# Mutating a nanobody against a Bacillus wiedmannii CdiI protein

The target is a CdiI immunity protein domain-containing protein from Bacillus wiedmannii.

Target sequence: MDKIPPILLTNIDTLDAVFQFLAGTFHQDTFYEDALKELLEETHKEYLQDAIVFLSEFLKNDYSSEEKREYIRYSADGIYFEGLEITPLEWLENIVEILKQTVRVY

Starting nanobody, numbered sequentially along the chain: EVQLQESGGGLVQAGGSLRLSCAASGSISKYFQPGWYRQAPGKQREVVAVIRSSGGTGYVDSVKGRFTISRDNAKNTVYLQMNSLKPEDTAVYYCNVLSLSLPPYEEWGKGTLVTVSS

Modelled complex:
């Protein structure tokens, strides 16, 4: 894994929450589909609602797109993004949409 | 990969029932979450009901107790039983399946119109 992206200090609690979510869910010792299934089916609704908030804040903040991509890549180190046809940023946007739909029908 | 075709829509009076079907061109058992969505005129498409790979079901609050999602894997078909229909349920109903692959993806049907008159 490459270097840690620069810290943009205006939202340090948000960055920490994003790291804990991504590193805790998609770390290198997990199978991606099992990890995502467990998140969607076995996680308390309130945590999913919180994740929607802090992930959305991260996605819309003033960091550059490359800084966001590097942070996602570093945090979700169980995912090999270089073989995919989407960027880490596009991937996270998809995850947030899946979370939103999940909580609506929880 | 799969193609989805909805049927069973139509005009029904308030208080009535309809059963929607979504026929898939192939196996739906590999998908995490077959589901039904709807879009009323001038509104965004919203989720209505899902049936998860575990067998668990979920419903939006406005349809709980009135709608039931089910599936028949042998027929590659997902159903939505809609009872106690209200004019507010009027919409185009879409079938959808969600894959938890990397990246995740969805397949959508073309929709079937349900009109509930008072």

All structures and outcomes here come from computation, so the verdicts reflect predictions rather than measured affinities.

## 1. Is S54N with L102H an upgrade?

Prediction: No, a large downgrade from the parent, the best design so far. In the parent, the binder's S54 in CDR2 hydrogen-bonds to target E41, while its L102 in CDR3 rests against target Y32, I79 and L84. The variant cannot be placed reliably on the target. Polar histidine may suit that greasy patch poorly, but either mutation could be responsible.

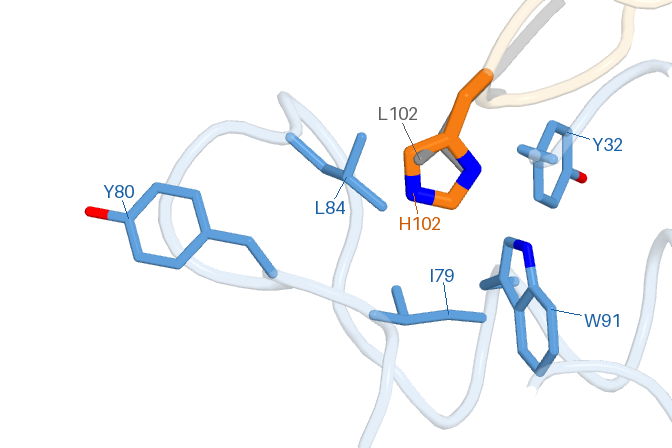
L102H beside target Y32, I79, L84 and W91, with the old side chain gray, the new one orange and target residues blue. Only one of the repeated predictions is pictured each time, with dashes for its possible hydrogen bonds; the description keeps to bonds found in a majority of the models.

## 2. Is S54D with L102H beneficial, detrimental or neutral?

Prediction: Strongly detrimental. Again no dependable binding arrangement emerges. Aspartate replaces a hydrogen-bond donor with a negative charge near target E41, which could repel it. Both variants include L102H, however, so neither isolates the effect of changing S54.

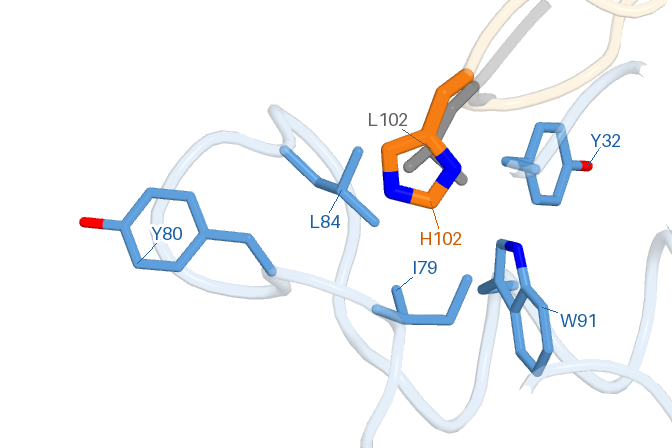
L102H with target Y32, I79, Y80, L84 and W91.

## 3. Does G56S leave predicted binding intact?

Prediction: Yes, and it improves it. The binder's G56 in CDR2 has no consistent contact with the target, whereas serine just reaches target E41. A small hydroxyl suits the neighborhood of a carboxylate, and serine may also steady the loop, though so light a contact leaves the cause uncertain. G56S is carried forward.

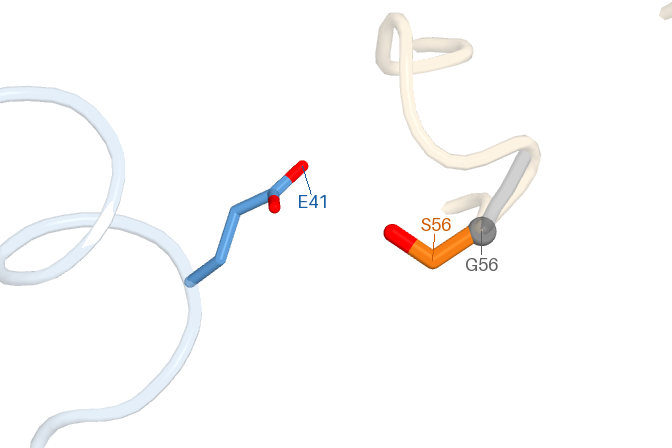
G56S near target E41.

## 4. Is the binder expected to bind better with S53D?

Prediction: No, much worse. The binder's S53 in CDR2 only grazes K37 and E41 on a target helix. Aspartate presses against K37 and forms a salt bridge with it, and binder R52 gains a hydrogen bond to the backbone of target V105.

However, binder S54 loses its hydrogen bond to E41, and binder L100 loses contact with target L40. A charge that attracts K37 may also repel nearby E41, disturbing more than it adds.

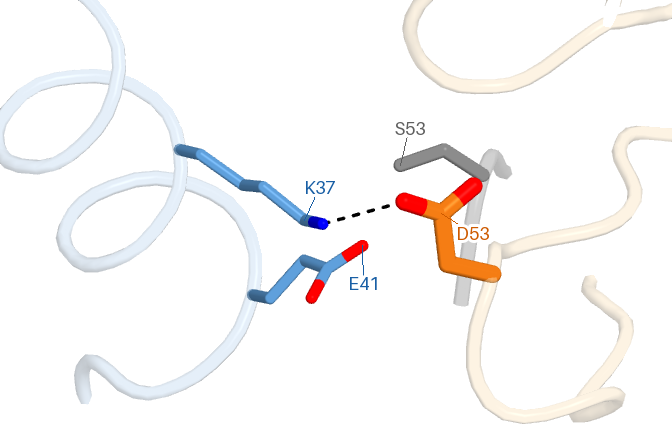
S53D with target K37 and E41.

## 5. Is P34T deleterious to predicted binding?

Prediction: No, it is advantageous. Neither proline nor threonine at this CDR1 position makes a lasting contact with the target, so contacts do not explain the gain. Threonine restores a backbone NH and relaxes proline's constraint, which might help the nanobody present its loops. P34T joins G56S in the parent.

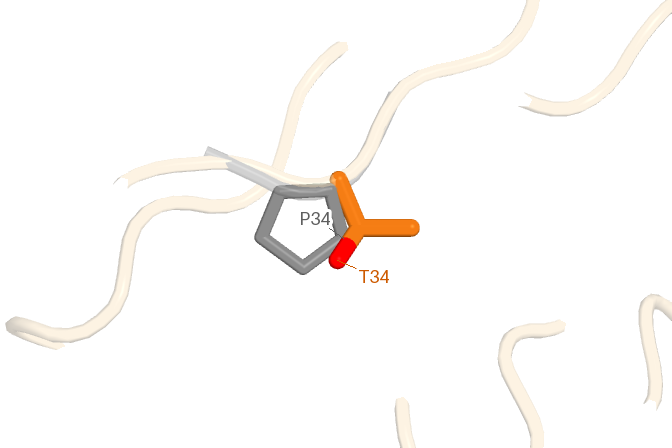
P34T, with no target residue close enough to be drawn.

## 6. Is R52K with S101P an upgrade?

Prediction: No, a steep downgrade. Lysine lies against target E41, as the binder's R52 in CDR2 does. In CDR3, the backbone of S101 hydrogen-bonds to target Y32, but proline only brushes Y32 and E33. Binder L100 gains contact with target E33, while binder S54 loses its bond to E41.

Keeping a positive charge at position 52 does not preserve this variant's hydrogen bonds, but the contributions of lysine and proline cannot be separated.

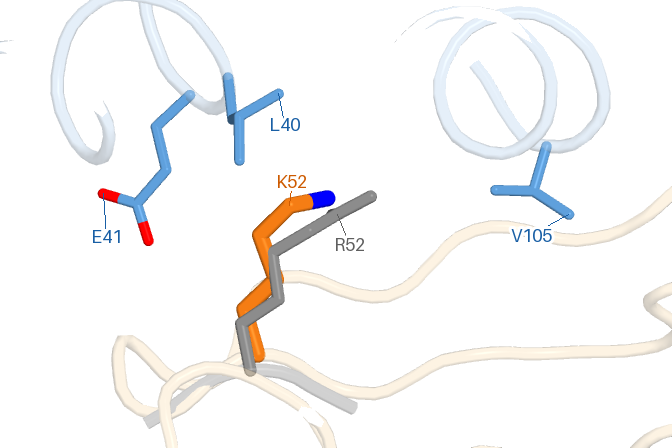
R52K among target L40, E41 and V105.

## 7. Which label fits L102F: beneficial, detrimental or neutral?

Prediction: Detrimental. Phenylalanine keeps the contacts that the binder's L102 makes with target Y32, I79 and L84, and adds F81 and W91. Meanwhile, binder S101 loses its backbone hydrogen bond to Y32. The ring touches more of the hydrophobic patch, but its bulk may make CDR3 sit less comfortably.

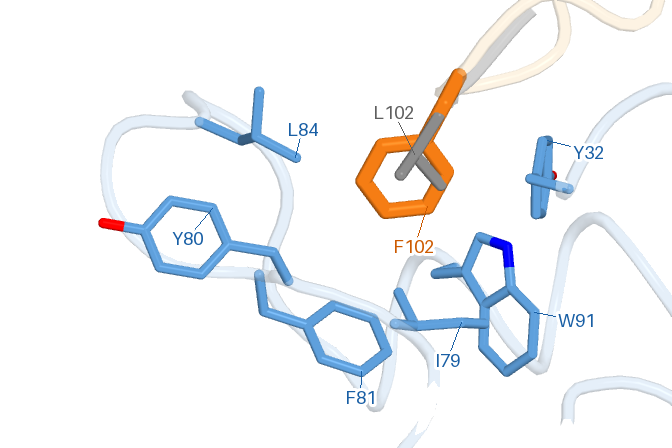
L102F among target Y32, I79, F81, L84 and W91.

## 8. Does F32I with G58P leave predicted binding intact?

Prediction: No, it impairs binding severely. The binder's F32 in CDR1 lies across target K37, L40 and E41, and its G58 in CDR2 sits just within reach of target V105. With both replaced, the model finds no convincing complex. Isoleucine lacks the flat ring and proline restricts the backbone, so either could contribute.

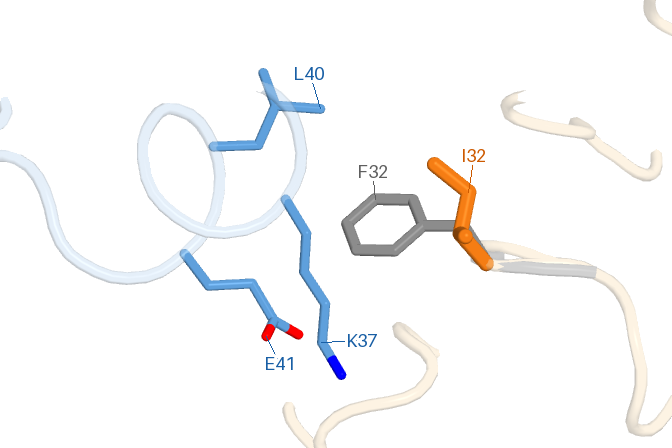
F32I near target K37, L40 and E41, with the variant laid onto the parent's pose.

## 9. Is the binder expected to bind better with F32K?

Prediction: No, far worse. The contacts of binder F32 with target K37, L40 and E41 give way to an uncertain placement. Lysine could in principle pair with E41, but it also brings a like charge toward K37. It probably cannot replace the broad surface that the ring lays on this helix.

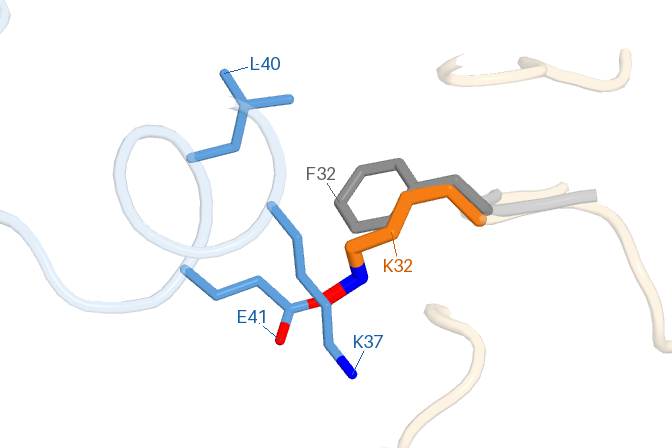
F32K with target K37, L40 and E41.

## 10. Is R52Y deleterious to predicted binding?

Prediction: Yes, highly deleterious. The binder's R52 rests against target E41, and with tyrosine there the complex is no longer modelled with confidence. Tyrosine offers bulk and a hydroxyl, but arginine's long, flexible chain and positive guanidinium group probably suit this acidic neighbor better.

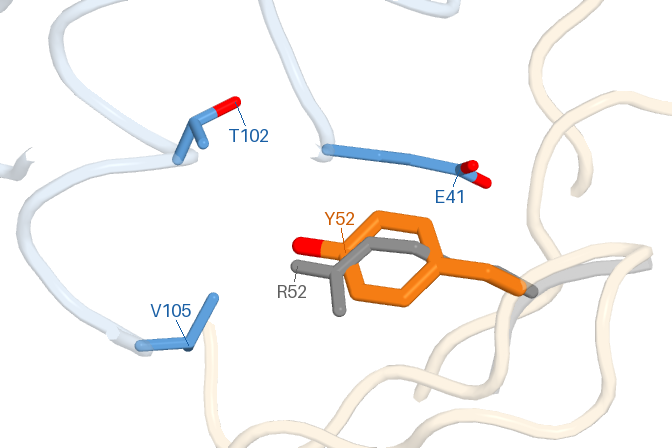
R52Y near target E41, T102 and V105.

## 11. Is R52V an upgrade?

Prediction: No, a major downgrade. Short, branched valine has neither the reach nor the charge that binder R52 brings to target E41, and no reliable arrangement is found. Since both a large ring and a small side chain fare badly, size alone seems an unlikely explanation.

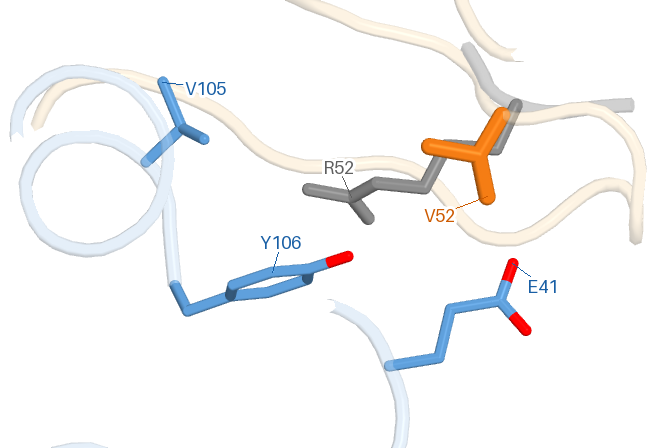
R52V near target E41, V105 and Y106.

## 12. Would F32L be labelled beneficial, detrimental or neutral?

Prediction: Strongly detrimental. Leucine keeps the hydrophobic character of binder F32, yet the variant finds no settled position on the target. This single mutation suggests that greasiness is not enough, and that the ring's size and flat shape matter against target K37, L40 and E41.

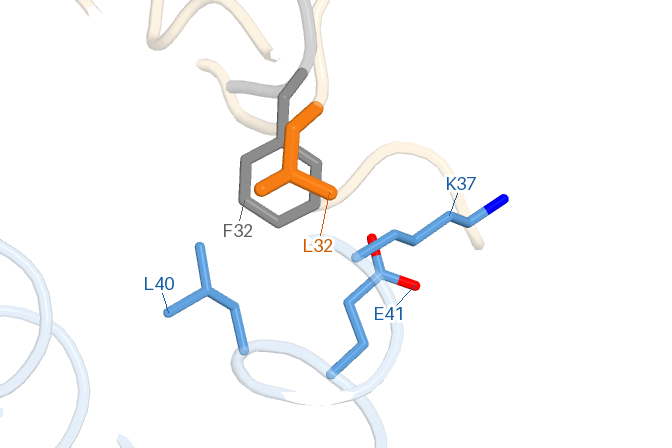
F32L beside target K37, L40 and E41.

## 13. Does R52L leave predicted binding intact?

Prediction: No, it impairs binding greatly. Leucine mimics part of the hydrocarbon stem of binder R52, but offers nothing polar to target E41, and the binder's placement becomes uncertain. Together with the other replacements, this points to arginine's particular combination of length and charged head group.

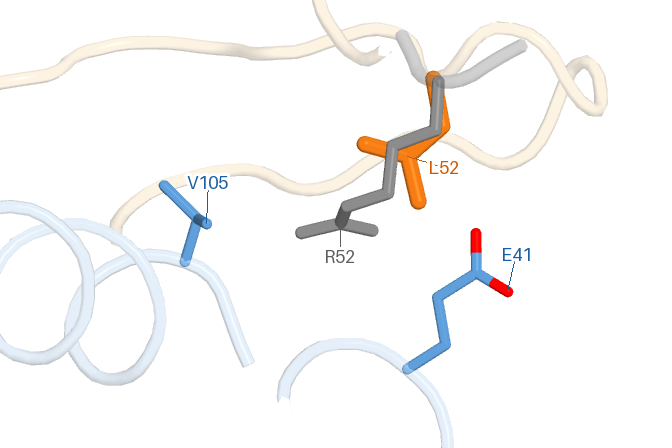
R52L with target E41 and V105.

## 14. Is the binder expected to bind better with F32P and L100F?

Prediction: No, much worse. In the parent, F32 in CDR1 and L100 in CDR3 share a target helix: both touch K37 and L40, with F32 also reaching E41 and L100 reaching L36. The variant yields no trustworthy complex. Proline removes the ring from one position while phenylalanine may crowd the other, but L100F cannot be judged from this pair.

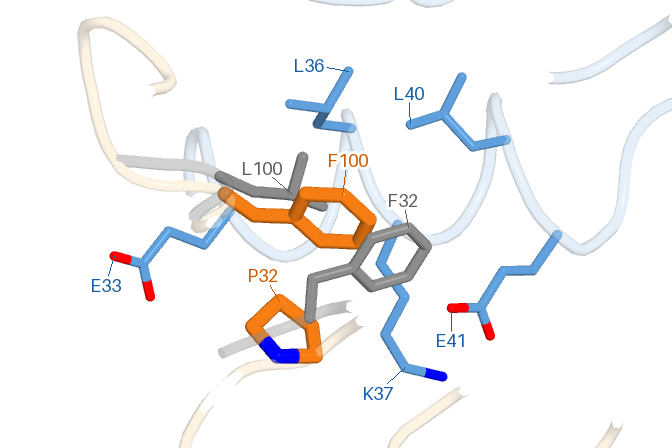
F32P and L100F along target E33, L36, K37, L40 and E41.

## 15. Is Y59F with L102I deleterious to predicted binding?

Prediction: No, the pair is advantageous. The binder's Y59 in CDR2 only skims target R104 and V105, whereas F59 forms a backbone-to-backbone hydrogen bond with V105. That bond does not involve the ring, so it probably reflects a small repositioning.

In CDR3, isoleucine keeps leucine's contacts with target Y32 and L84, and exchanges I79 for I86 and W91. Binder S56 gains a hydrogen bond to target E41, and binder P104 gains contact with target N94. Binder S101 loses its backbone bond to Y32, as it does with L102F, so that bond appears dispensable.

Isoleucine may fit the patch well without adding bulk, but neither mutation can take the credit alone. Both are carried forward.

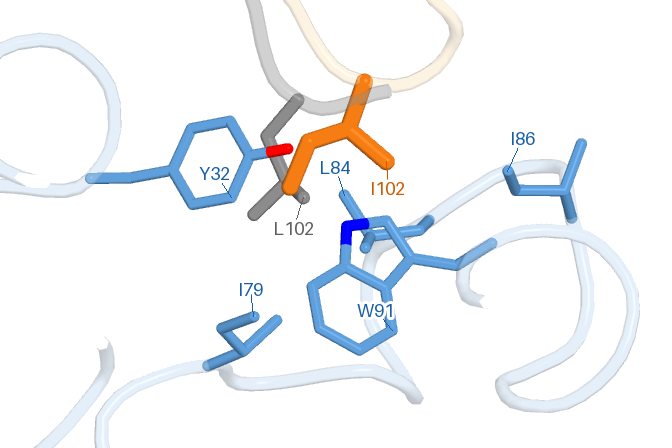
L102I among target Y32, I79, L84, I86 and W91.

## 16. Is G58A an upgrade?

Prediction: No, a large downgrade. Alanine turns the glancing contact between binder G58 and target V105 into firm packing, so no lost contact explains the result. The methyl group may leave too little room beside binder F59, or CDR2 may need glycine's backbone freedom. Either reading also fits the earlier variant containing G58P.

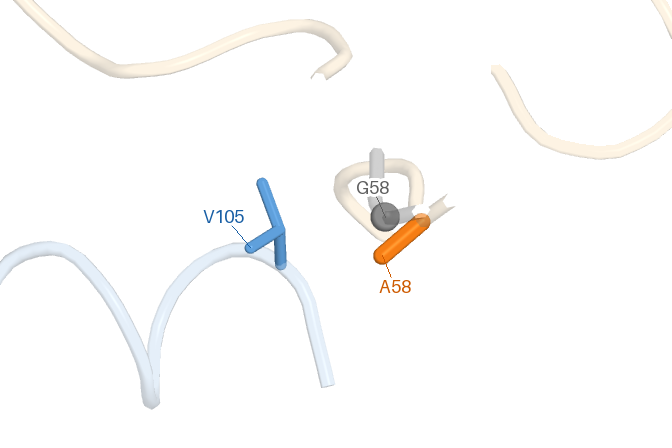
G58A next to target V105.

## 17. Is P103V beneficial, detrimental or neutral?

Prediction: Detrimental. Valine touches I86 in a target loop, just as the binder's P103 does, but neighboring binder I102 loses its own contact with I86. Proline's rigidity probably helps shape CDR3 so that both residues reach the target.

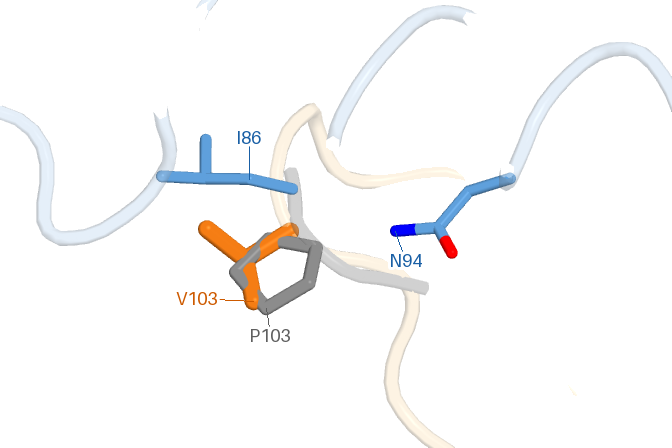
P103V with target I86 and N94.

## 18. Does F32N with P104F leave predicted binding intact?

Prediction: No, it impairs binding. Asparagine gives up binder F32's packing against target K37, L40 and E41, and only lightly touches E33 and K37. In CDR3, phenylalanine keeps P104's contacts with target N94 and I98 and adds L36. Binder Y37 gains a hydrogen bond to target Q101, but binder S56 loses its bond to E41 and binder I102 leaves I86.

Unlike the other F32 variants, this one still settles on the target. The new ring at 104 might partly compensate, though neither mutation is tested alone.

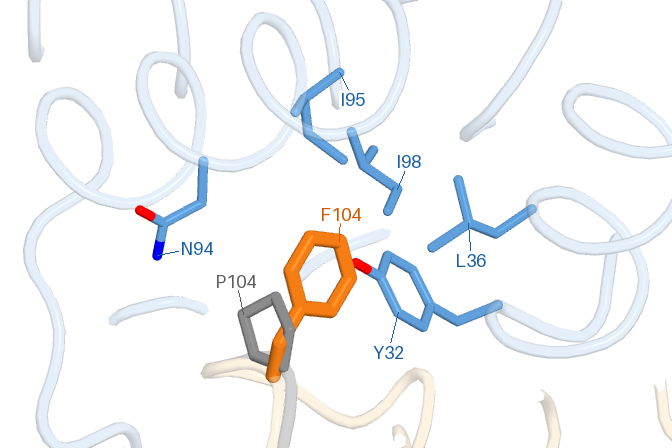
P104F among target Y32, L36, N94, I95 and I98.

## Which design is best overall?

The design from variant 15, carrying P34T, G56S, Y59F and L102I, is predicted to be far better than the starting nanobody, and its interface is modelled with confidence.

Final sequence: EVQLQESGGGLVQAGGSLRLSCAASGSISKYFQTGWYRQAPGKQREVVAVIRSSGSTGFVDSVKGRFTISRDNAKNTVYLQMNSLKPEDTAVYYCNVLSLSIPPYEEWGKGTLVTVSS

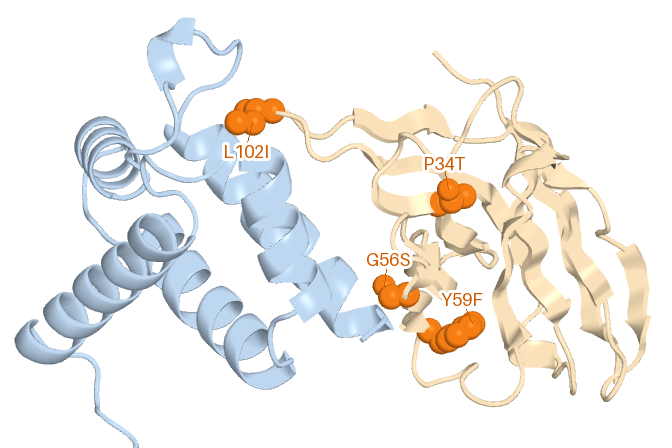
The final complex, with the target pale blue, the binder pale orange and the side chains that differ from the start as orange spheres.

## What does this target want from a binder?

Along the target helix bearing L36, K37, L40 and E41, the predictions favor the binder's aromatic F32, with aliphatic L100 alongside. Around target E41, they favor arginine at binder position 52 and small hydrogen-bonding serines at 54 and 56. Every variant replacing F32 or R52 fares worse, as does aspartate at 53 despite its salt bridge.

The target patch of Y32, L84, I86 and W91 appears to suit a medium-sized aliphatic residue at binder position 102 better than phenylalanine. Proline is favored over valine at 103, and P104 covers target N94 and I98.

Near the target's C-terminus, binder V47 and V50 provide hydrophobic contact with V105, F59 bonds to its backbone, and framework E46 forms a salt bridge with target R104. Here the predictions favor keeping glycine at binder position 58, where even alanine is costly. Away from the contacts, they prefer threonine to proline at 34. Overall, they favor a close fit over added bulk or charge, since an extra contact often accompanies a worse design.